Designing an antibody against a DUF6455 protein

The target was a DUF6455 domain-containing protein from Paracoccaceae. Its site was mostly helical, with exposed leucines near the N terminus, a phenylalanine farther along and several arginines.

Target sequence: MGLLTRLNHHTDLITRMASTVNADFTTAMVDRRMSGQELRNAVFACVGCEGGARCPDWLEAHSAGAEDTPAYCRNRDLLQRLRD

Starting antibody Fv: VH: EVQLVESGGGLVQPGGSLRLSCAASGFTFSKSAMNWVRQAPGKGLEWVGEIESKSDGYTTHYAESVKGRFTISRDDSKNSLYLQMNSLKTEDTAVYYCARFDYESVEGGELVPVEAPWGQGTTVTVSS VL: DIVMTQTPLSLSVTPGQPASISCKSSQSLEELLGIIALNWVLQKPGQSPQRLIYEVSKRASGVPDRFSGSGSGTDFTLKISRVEAEDVGVYYCMQDVDRPTFGQGTKLEIK

Folding the sequences together gives this model.
């Protein structure tokens, strides 16, 4: 897998995680609560996450929503800040 | 210290089979995509294939020149990468390296390629 | 697959002189989040390959600042501002945007 494919995969994971905890990156960026640089940093943090193998299963198990990310998520603080 | 050690090379006749191994240490093997790269005598580097991490579904990809003949596998409990080579041809003669093409996130929001020296390689010779 | 083409394939340089190696990809290397996964790898005589440059222009750890990379789209360049004896070997460009592919290599020799 090339680097671009890995970045796309983790962008998908963090976007799904945001939706699951009632945060929306598009709205946050339009409202200027989140910058493009913060999105970049969030994706890069997700690439290095040790819980990455468990993340898809967690997302499926919480498809109805959750109040918080799993404990291993490196973007927990960001996503809590962005929740509506 | 990161180490990658290839083994299992040897002399084999055309049409034969050989299985290469790569022992990894000094990093979290299970989180890394792993690659095989070869170098024919006097020639350049050629990517052979990859196997992705568990989080990326263990998906494999191969160069067209080896597709259907070579199979990459891994055993994360043994920190080991494998290359099963079948229907070998004389053009498969090369030094075979395992390689890690991976990145770590660092403070400041950058990705930095991990330091992963290529091993010494293992030599495969396909000859009558 | 993305084909990487290097020029020249061989280069003979007097010590202290600059050197330049060109690498062209068969299609534009896609950029995501400001990253273009274009690398330069050096294989010194009798040694395994080692990374010199990543993300077009960033030097790997321990690589002297006389090495620099540049480029975008399909055209990339490695420059050595002052060639030294320890720089001899074969230089490869390599992309890992998608399935990794290497250029043919450029052999650098001292005149």
């Amino acid at each position: 897998m090339g680097l671009l494919t890995r970045l796309n995969h983790h962008t998908d994971l963090i976007t799904r995680m945001a939706s699951t905890v009632n945060a929306d990156f598009t709205t946050a960026m339009v409202d200027r609560r989140m910058s493009g640089q913060e999105l970049r940093n969030a994706v890069f943090a997700c690439v290095g996450c040790e819980g990455g193998a468990r993340c898809p299963d967690w997302l499926e198990a919480h498809s109805a929503g959750a109040e918080d990310t799993p404990a291993y998520c490196r973007n927990r603080d960001l996503l809590q800040r962005l929740r509506d | 210290e990161v180490q990658l050690v290839e083994s299992g090379g040897g002399l084999v006749q055309p049409g034969g089979s050989l299985r290469l191994s790569c022992a990894a240490s000094g990093f979290t093997f299970s989180k890394s995509a792993m690659n095989w790269v070869r170098q024919a005598p006097g020639k350049g580097l050629e990517w052979v294939g990859e196997i992705e991490s568990k989080s990326d579904g263990y998906t494999t990809h191969y160069a067209e020149s080896v597709k259907g003949r070579f199979t990459i596998s891994r055993d994360d409990s043994k920190n080991s990468l494998y290359l099963q080579m079948n229907s070998l041809k004389t053009e498969d003669t090369a030094v075979y390296y395992c390689a890690r093409f991976d990145y770590e996130s660092v403070e400041g929001g950058e990705l930095v390629p991990v330091e992963a020296p290529w091993g010494q390689g293992t030599t495969v010779t396909v000859s009558s | 697959d993305i084909v990487m083409t290097q020029t020249p394939l061989s280069l003979s340089v007097t010590p202290g002189q600059p050197a330049s190696i060109s690498c062209k990809s068969s299609q534009s290397l896609e950029e995501l989040l400001g990253i273009i996964a274009l690398n330069w790898v050096l294989q010194k005589p009798g040694q395994s390959p080692q990374r010199l440059i990543y993300e077009v222009s960033k030097r790997a750890s321990g690589v002297p600042d006389r090495f620099s990379g540049s480029g975008s789209g399909t055209d990339f360049t490695l420059k050595i501002s002052r060639v030294e004896a320890e720089d001899v070997g074969v230089y490869y460009c390599m992309q890992d945007v998608d399935r990794p592919t290497f250029g043919q290599g450029t052999k650098l020799e001292i005149k």

Residues are numbered sequentially along each chain, not by an antibody scheme. Each candidate was made from the parent, the best design at that point. All structures and outcomes were computed predictions, untested by experiment.

The first candidate combined heavy S55G, heavy S105V and light I36T, and was predicted to be affinity-neutral, so the parent stayed. In CDR-H3, valine still lay against target F44 but could not make serine's hydrogen bond to target R74. Glycine gave up most of the contact with target G52 and A53, while light position 36 had no lasting contact either way.

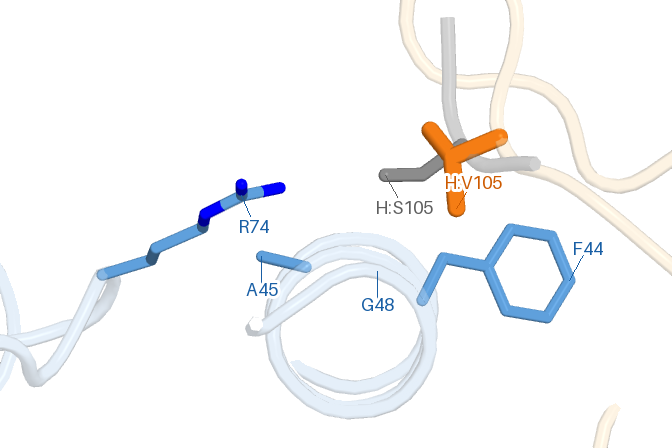
Heavy S105V beside target F44 and R74, with the old side chain gray, the new one orange and the target blue. The close-ups each come from a single predicted structure, whose polar contacts are dashed; the discussion ignores those that don't recur across predictions.

With the parent as the baseline, heavy S55K, heavy G109E and light D96N left predicted affinity about level and were dropped. Lysine hydrogen-bonded to the target V47 backbone but brought its positive charge near target R6. Heavy position 109 lost its backbone bond to target R40, while light N96 preserved the one to target L3.

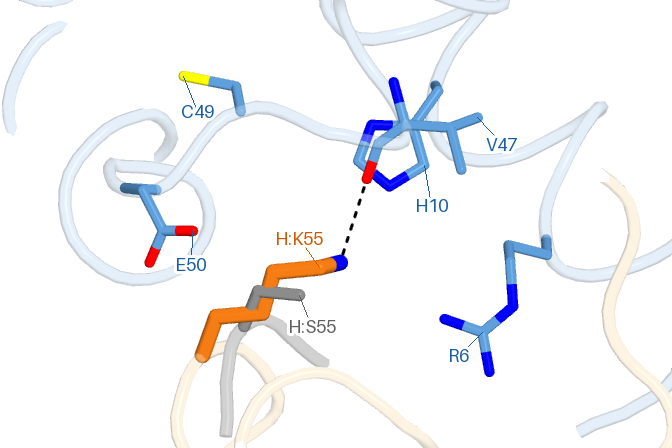
Heavy S55K near target R6 and V47, with the old binder overlaid on the new pose.

Relative to the parent, heavy K31Y with light D96G gave a roughly equivalent predicted binder and was not kept. Tyrosine exchanged the CDR-H1 salt bridge to target E50 for a hydrogen bond to that residue's backbone. Even glycine at light position 96 held target L3, since that bond needed only main-chain atoms.

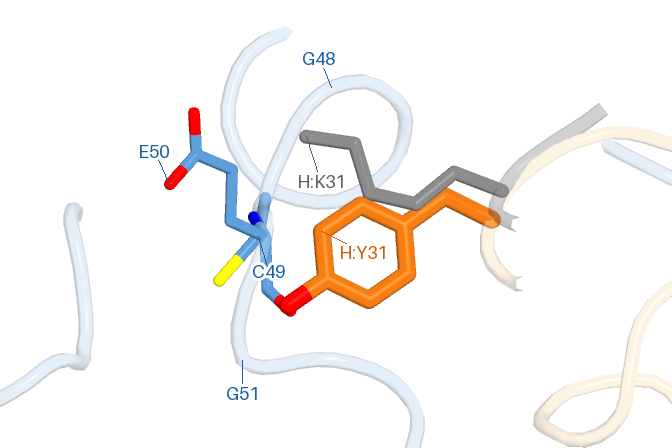
Heavy K31Y beside target G48 through G51.

In the model, heavy D56H, heavy F101E and light D96K appeared neutral for binding, and the parent remained. Histidine traded a hydrogen bond with target H9 for bonds to target H10 and the V47 backbone. Target R6 formed salt bridges with heavy E101, E50 and E52 but lost its bridge to heavy D102. The extra charge pairing brought no evident net benefit.

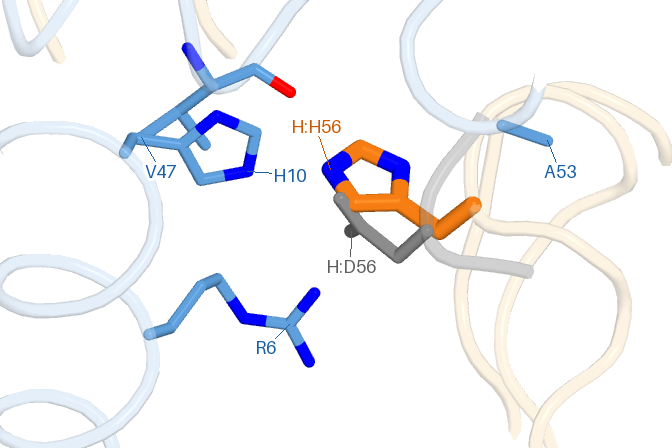
Heavy D56H near target H10 and V47, with the old binder overlaid on the new pose.

According to the prediction, light V97D made the antibody better at holding the target, and this candidate became the parent. Like valine, the CDR-L3 aspartate rested against target L4, but it added backbone hydrogen bonds to target L4 and T5. These residues lie at the start of a helix, where free amide groups and a partial positive charge plausibly suited an acidic neighbor. Elsewhere, heavy E52 replaced heavy D102 as a partner for target R6.

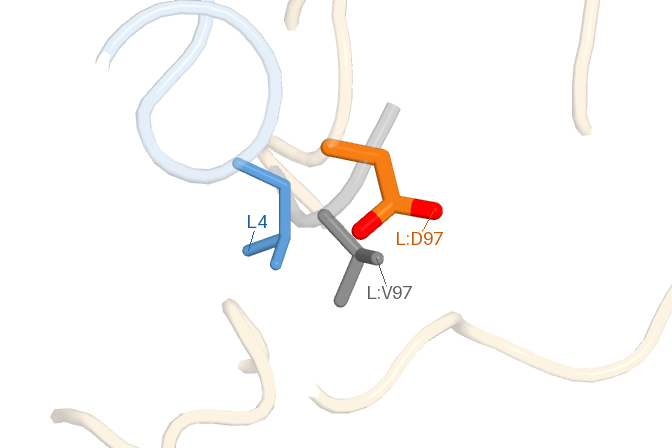
Light V97D beside target L4.

Heavy G57W with light D98Y was predicted to be affinity-reducing and was discarded. Light D98 had hydrogen-bonded to target T5 and the G2 backbone; tyrosine lost these bonds and leaned on target L4 instead. Tryptophan, like glycine, only grazed target A53. The disturbed bonding at the helix start seemed the likelier cause, though neither mutation was tried alone.

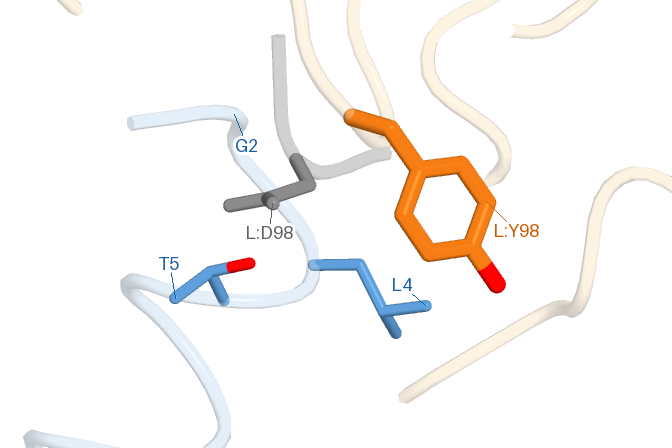
Light D98Y with target G2, L4 and T5.

Against the parent baseline, heavy S55A and heavy L111P raised predicted affinity, and both were carried forward. Alanine in CDR-H2 retained serine's contacts with target E50 and A53. Proline stayed against target F44 and added a backbone hydrogen bond to target R40, which also gained a salt bridge from heavy E110. Heavy Y103 reached target F44 too. Proline may have steadied CDR-H3, but its effect was not isolated.

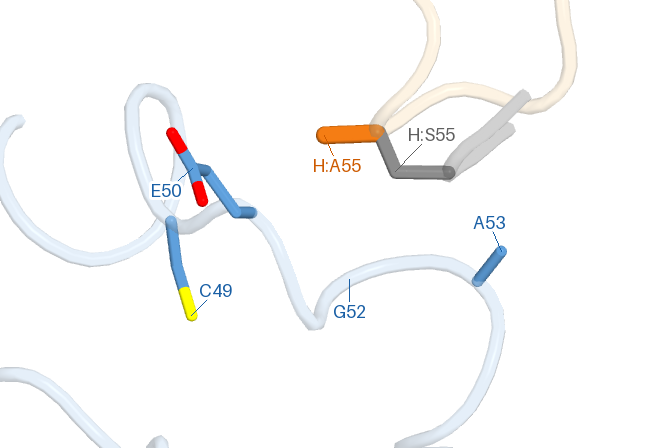
Heavy S55A beside target E50 and A53.

Compared with that parent, heavy S105E, heavy E107I and heavy V112I produced a better predicted binder, which took its place. Heavy S105 had by then lost steady contact, whereas the longer, negatively charged glutamate reached target A45 and formed a salt bridge with target R74. Neither isoleucine consistently touched the target. The bridge was the most visible explanation, although the gain belonged to the three together.

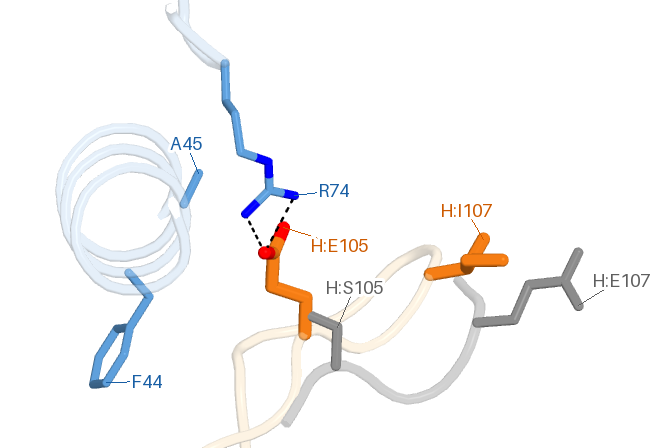
Heavy S105E and E107I with target F44, A45 and R74.

In the model, heavy K31W, light L33F and light I35W appeared to compromise binding severely and were rejected. In CDR-L1, phenylalanine added contacts with target T11 and R40, and tryptophan swapped target L7 for L3. Heavy W31 lost the salt bridge to target E50 and lay against target R74, whose bridge to heavy E105 disappeared. Added aromatic contact perhaps could not repay the lost charge pairs.

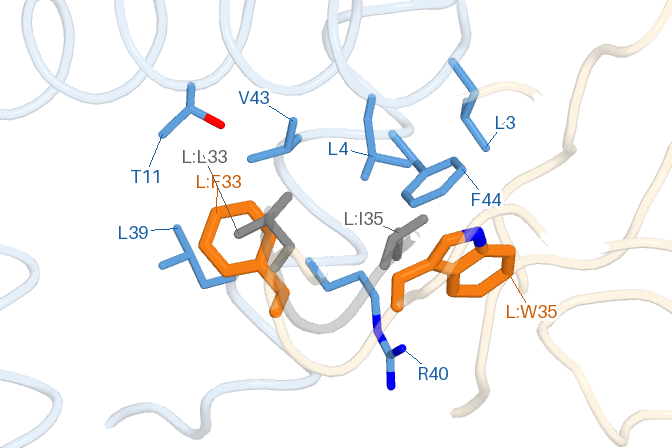
Light I35W and L33F among target L3, T11, R40 and F44.

The prediction for heavy A33S, heavy E52D and light L32Q was an antibody no better or worse at holding the target, so the parent stood. Serine gained a hydrogen bond to target R6, and aspartate a salt bridge. Glutamine left target L7, touched target L4 and hydrogen-bonded to target T11. Such polar gains may have been offset by the cost of shedding water.

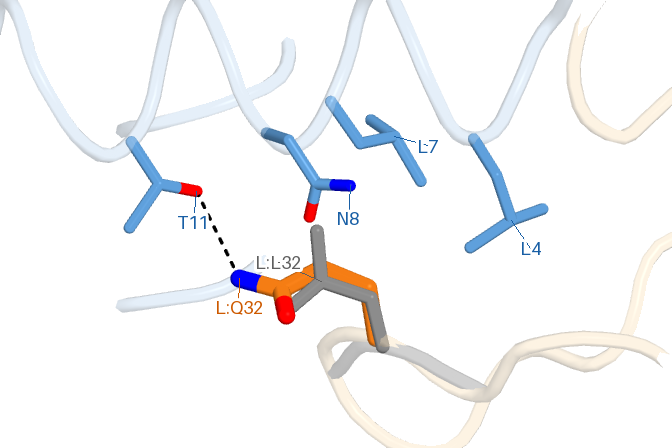
Light L32Q with target L4, L7, N8 and T11.

The computed verdict on heavy K31R with heavy E105W was affinity-reducing, and neither was kept. Arginine maintained the salt bridge to target E50 but sat near the positive charge of target R74. Tryptophan covered target A45 and R74 without replacing glutamate's charge, probably leaving the two arginines poorly compensated.

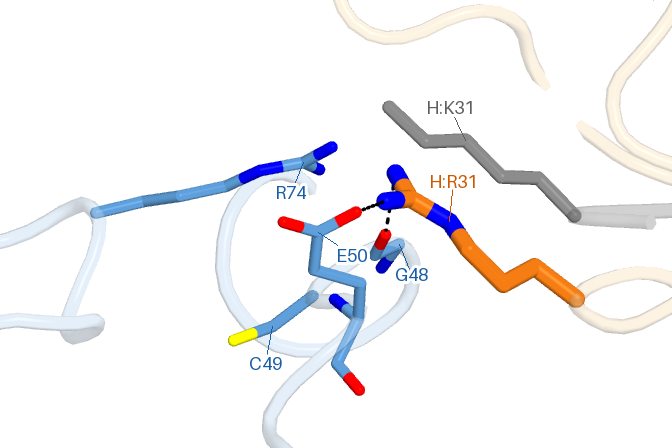
Heavy K31R with target G48, E50 and R74.

With the parent as the baseline, light D97I sharply lowered predicted affinity, so aspartate stayed. Isoleucine retained the packing against target L4 and the backbone bonds to target L4 and T5, so its own contacts did not explain the drop. Nearby, light I35 lost target L7 and light A37 lost target L3. Aspartate had now outperformed both valine and isoleucine, suggesting that its charge or polarity mattered at the helix start.

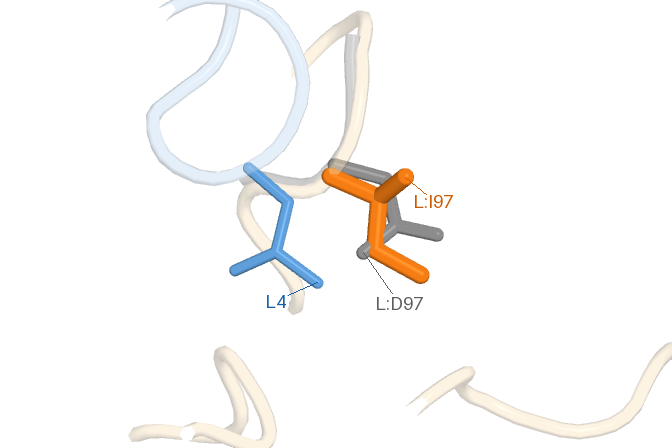
Light D97I beside target L4.

Relative to the parent, heavy E52D, heavy S53T and light L32Q gave a comparable predicted binder and were set aside. Aspartate again paired with target R6, while threonine found no steady partner. This time glutamine kept target L7 and hydrogen-bonded to target N8. Losses elsewhere, including the bridge from heavy K31 to target E50, may have balanced these gains.

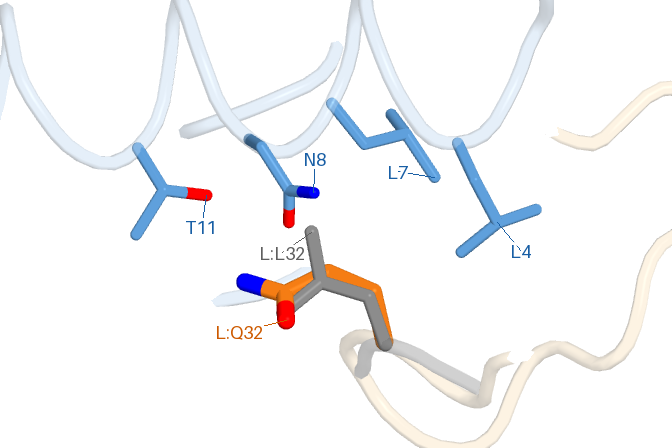
Light L32Q near target L4, L7, N8 and T11.

As modelled, heavy K31Y, heavy D56K and light E30Q appeared neutral for binding, leaving the parent in place. Tyrosine replaced the salt bridge to target E50 with a hydrogen bond, lysine forfeited the bridge to target R6, and glutamine still touched target L4. Those two bridges therefore looked dispensable in this combination.

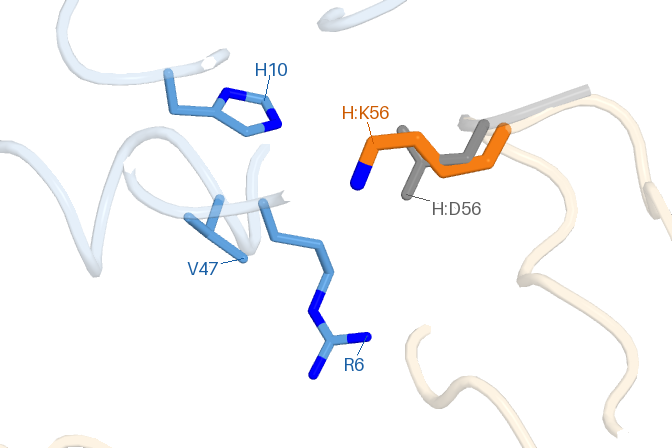
Heavy D56K with target R6, H10 and V47.

According to the prediction, heavy A55L, heavy G109Y and light I35G made the antibody far worse at holding the target, and they were discarded. The complex could not be placed reliably, leaving the new contacts unknown. Glycine removed a side chain that had touched target L7, R40 and F44. Leucine added bulk where alanine had met target E50 and A53, as did tyrosine near target Q37 and N41. Any of these could have contributed.

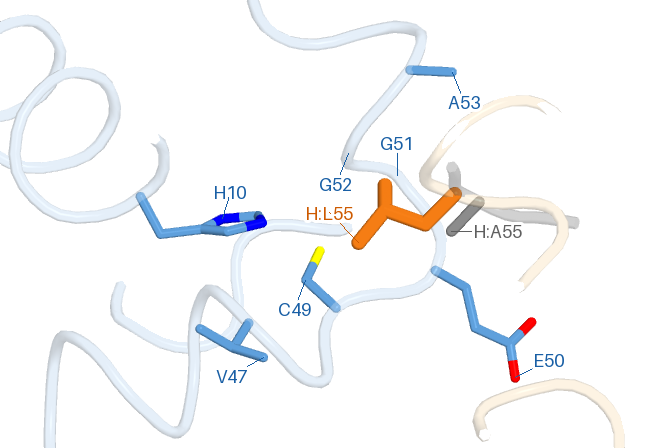
Heavy A55L near target E50 and A53, with the variant overlaid on the parent's pose.

The best design overall was the eighth candidate, carrying light V97D and heavy S55A, S105E, E107I, L111P and V112I. It was predicted to be far better than the start, with moderate confidence in its interface.

Final sequence: VH: EVQLVESGGGLVQPGGSLRLSCAASGFTFSKSAMNWVRQAPGKGLEWVGEIESKADGYTTHYAESVKGRFTISRDDSKNSLYLQMNSLKTEDTAVYYCARFDYEEVIGGEPIPVEAPWGQGTTVTVSS VL: DIVMTQTPLSLSVTPGQPASISCKSSQSLEELLGIIALNWVLQKPGQSPQRLIYEVSKRASGVPDRFSGSGSGTDFTLKISRVEAEDVGVYYCMQDDDRPTFGQGTKLEIK

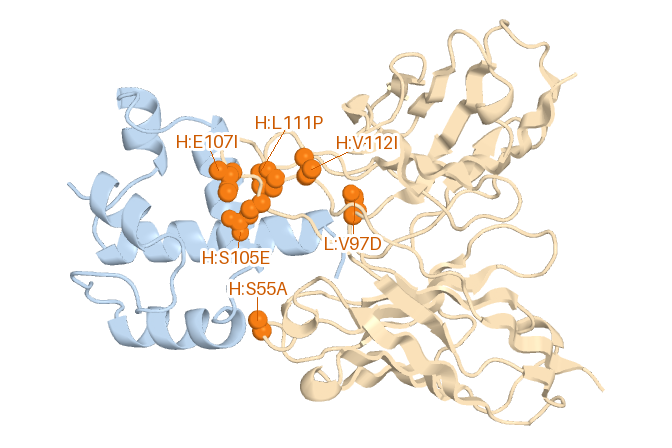
The final complex, with the target pale blue, the antibody pale orange and side chains that differ from the start as orange spheres.

The predictions favored a binder that met the start of the target's first helix with CDR-L3. Aspartate at light position 97 had the clearest support, coming from single mutations. Light D98 supplied neighboring hydrogen bonds, while light position 96 bonded through its backbone and tolerated varied side chains. Hydrophobic contact came from aliphatic light L32, L33 and I35, along with heavy Y103 and P111, which together covered target L3, L7, L39, V43 and F44.

Around that patch, the favored design placed acids beside arginines: heavy E105 at target R74, and heavy E110 and light E55 at target R40. It also kept heavy position 55 small. Extra partners for target R6 brought no clear gain. Above all, the predictions argued against a branched hydrophobic residue at light position 97. On the less certain evidence of combined mutations, they also disfavored aromatics at light 98 or heavy 105, bulky rings at light 33 and 35 together, and removing the side chain of light I35.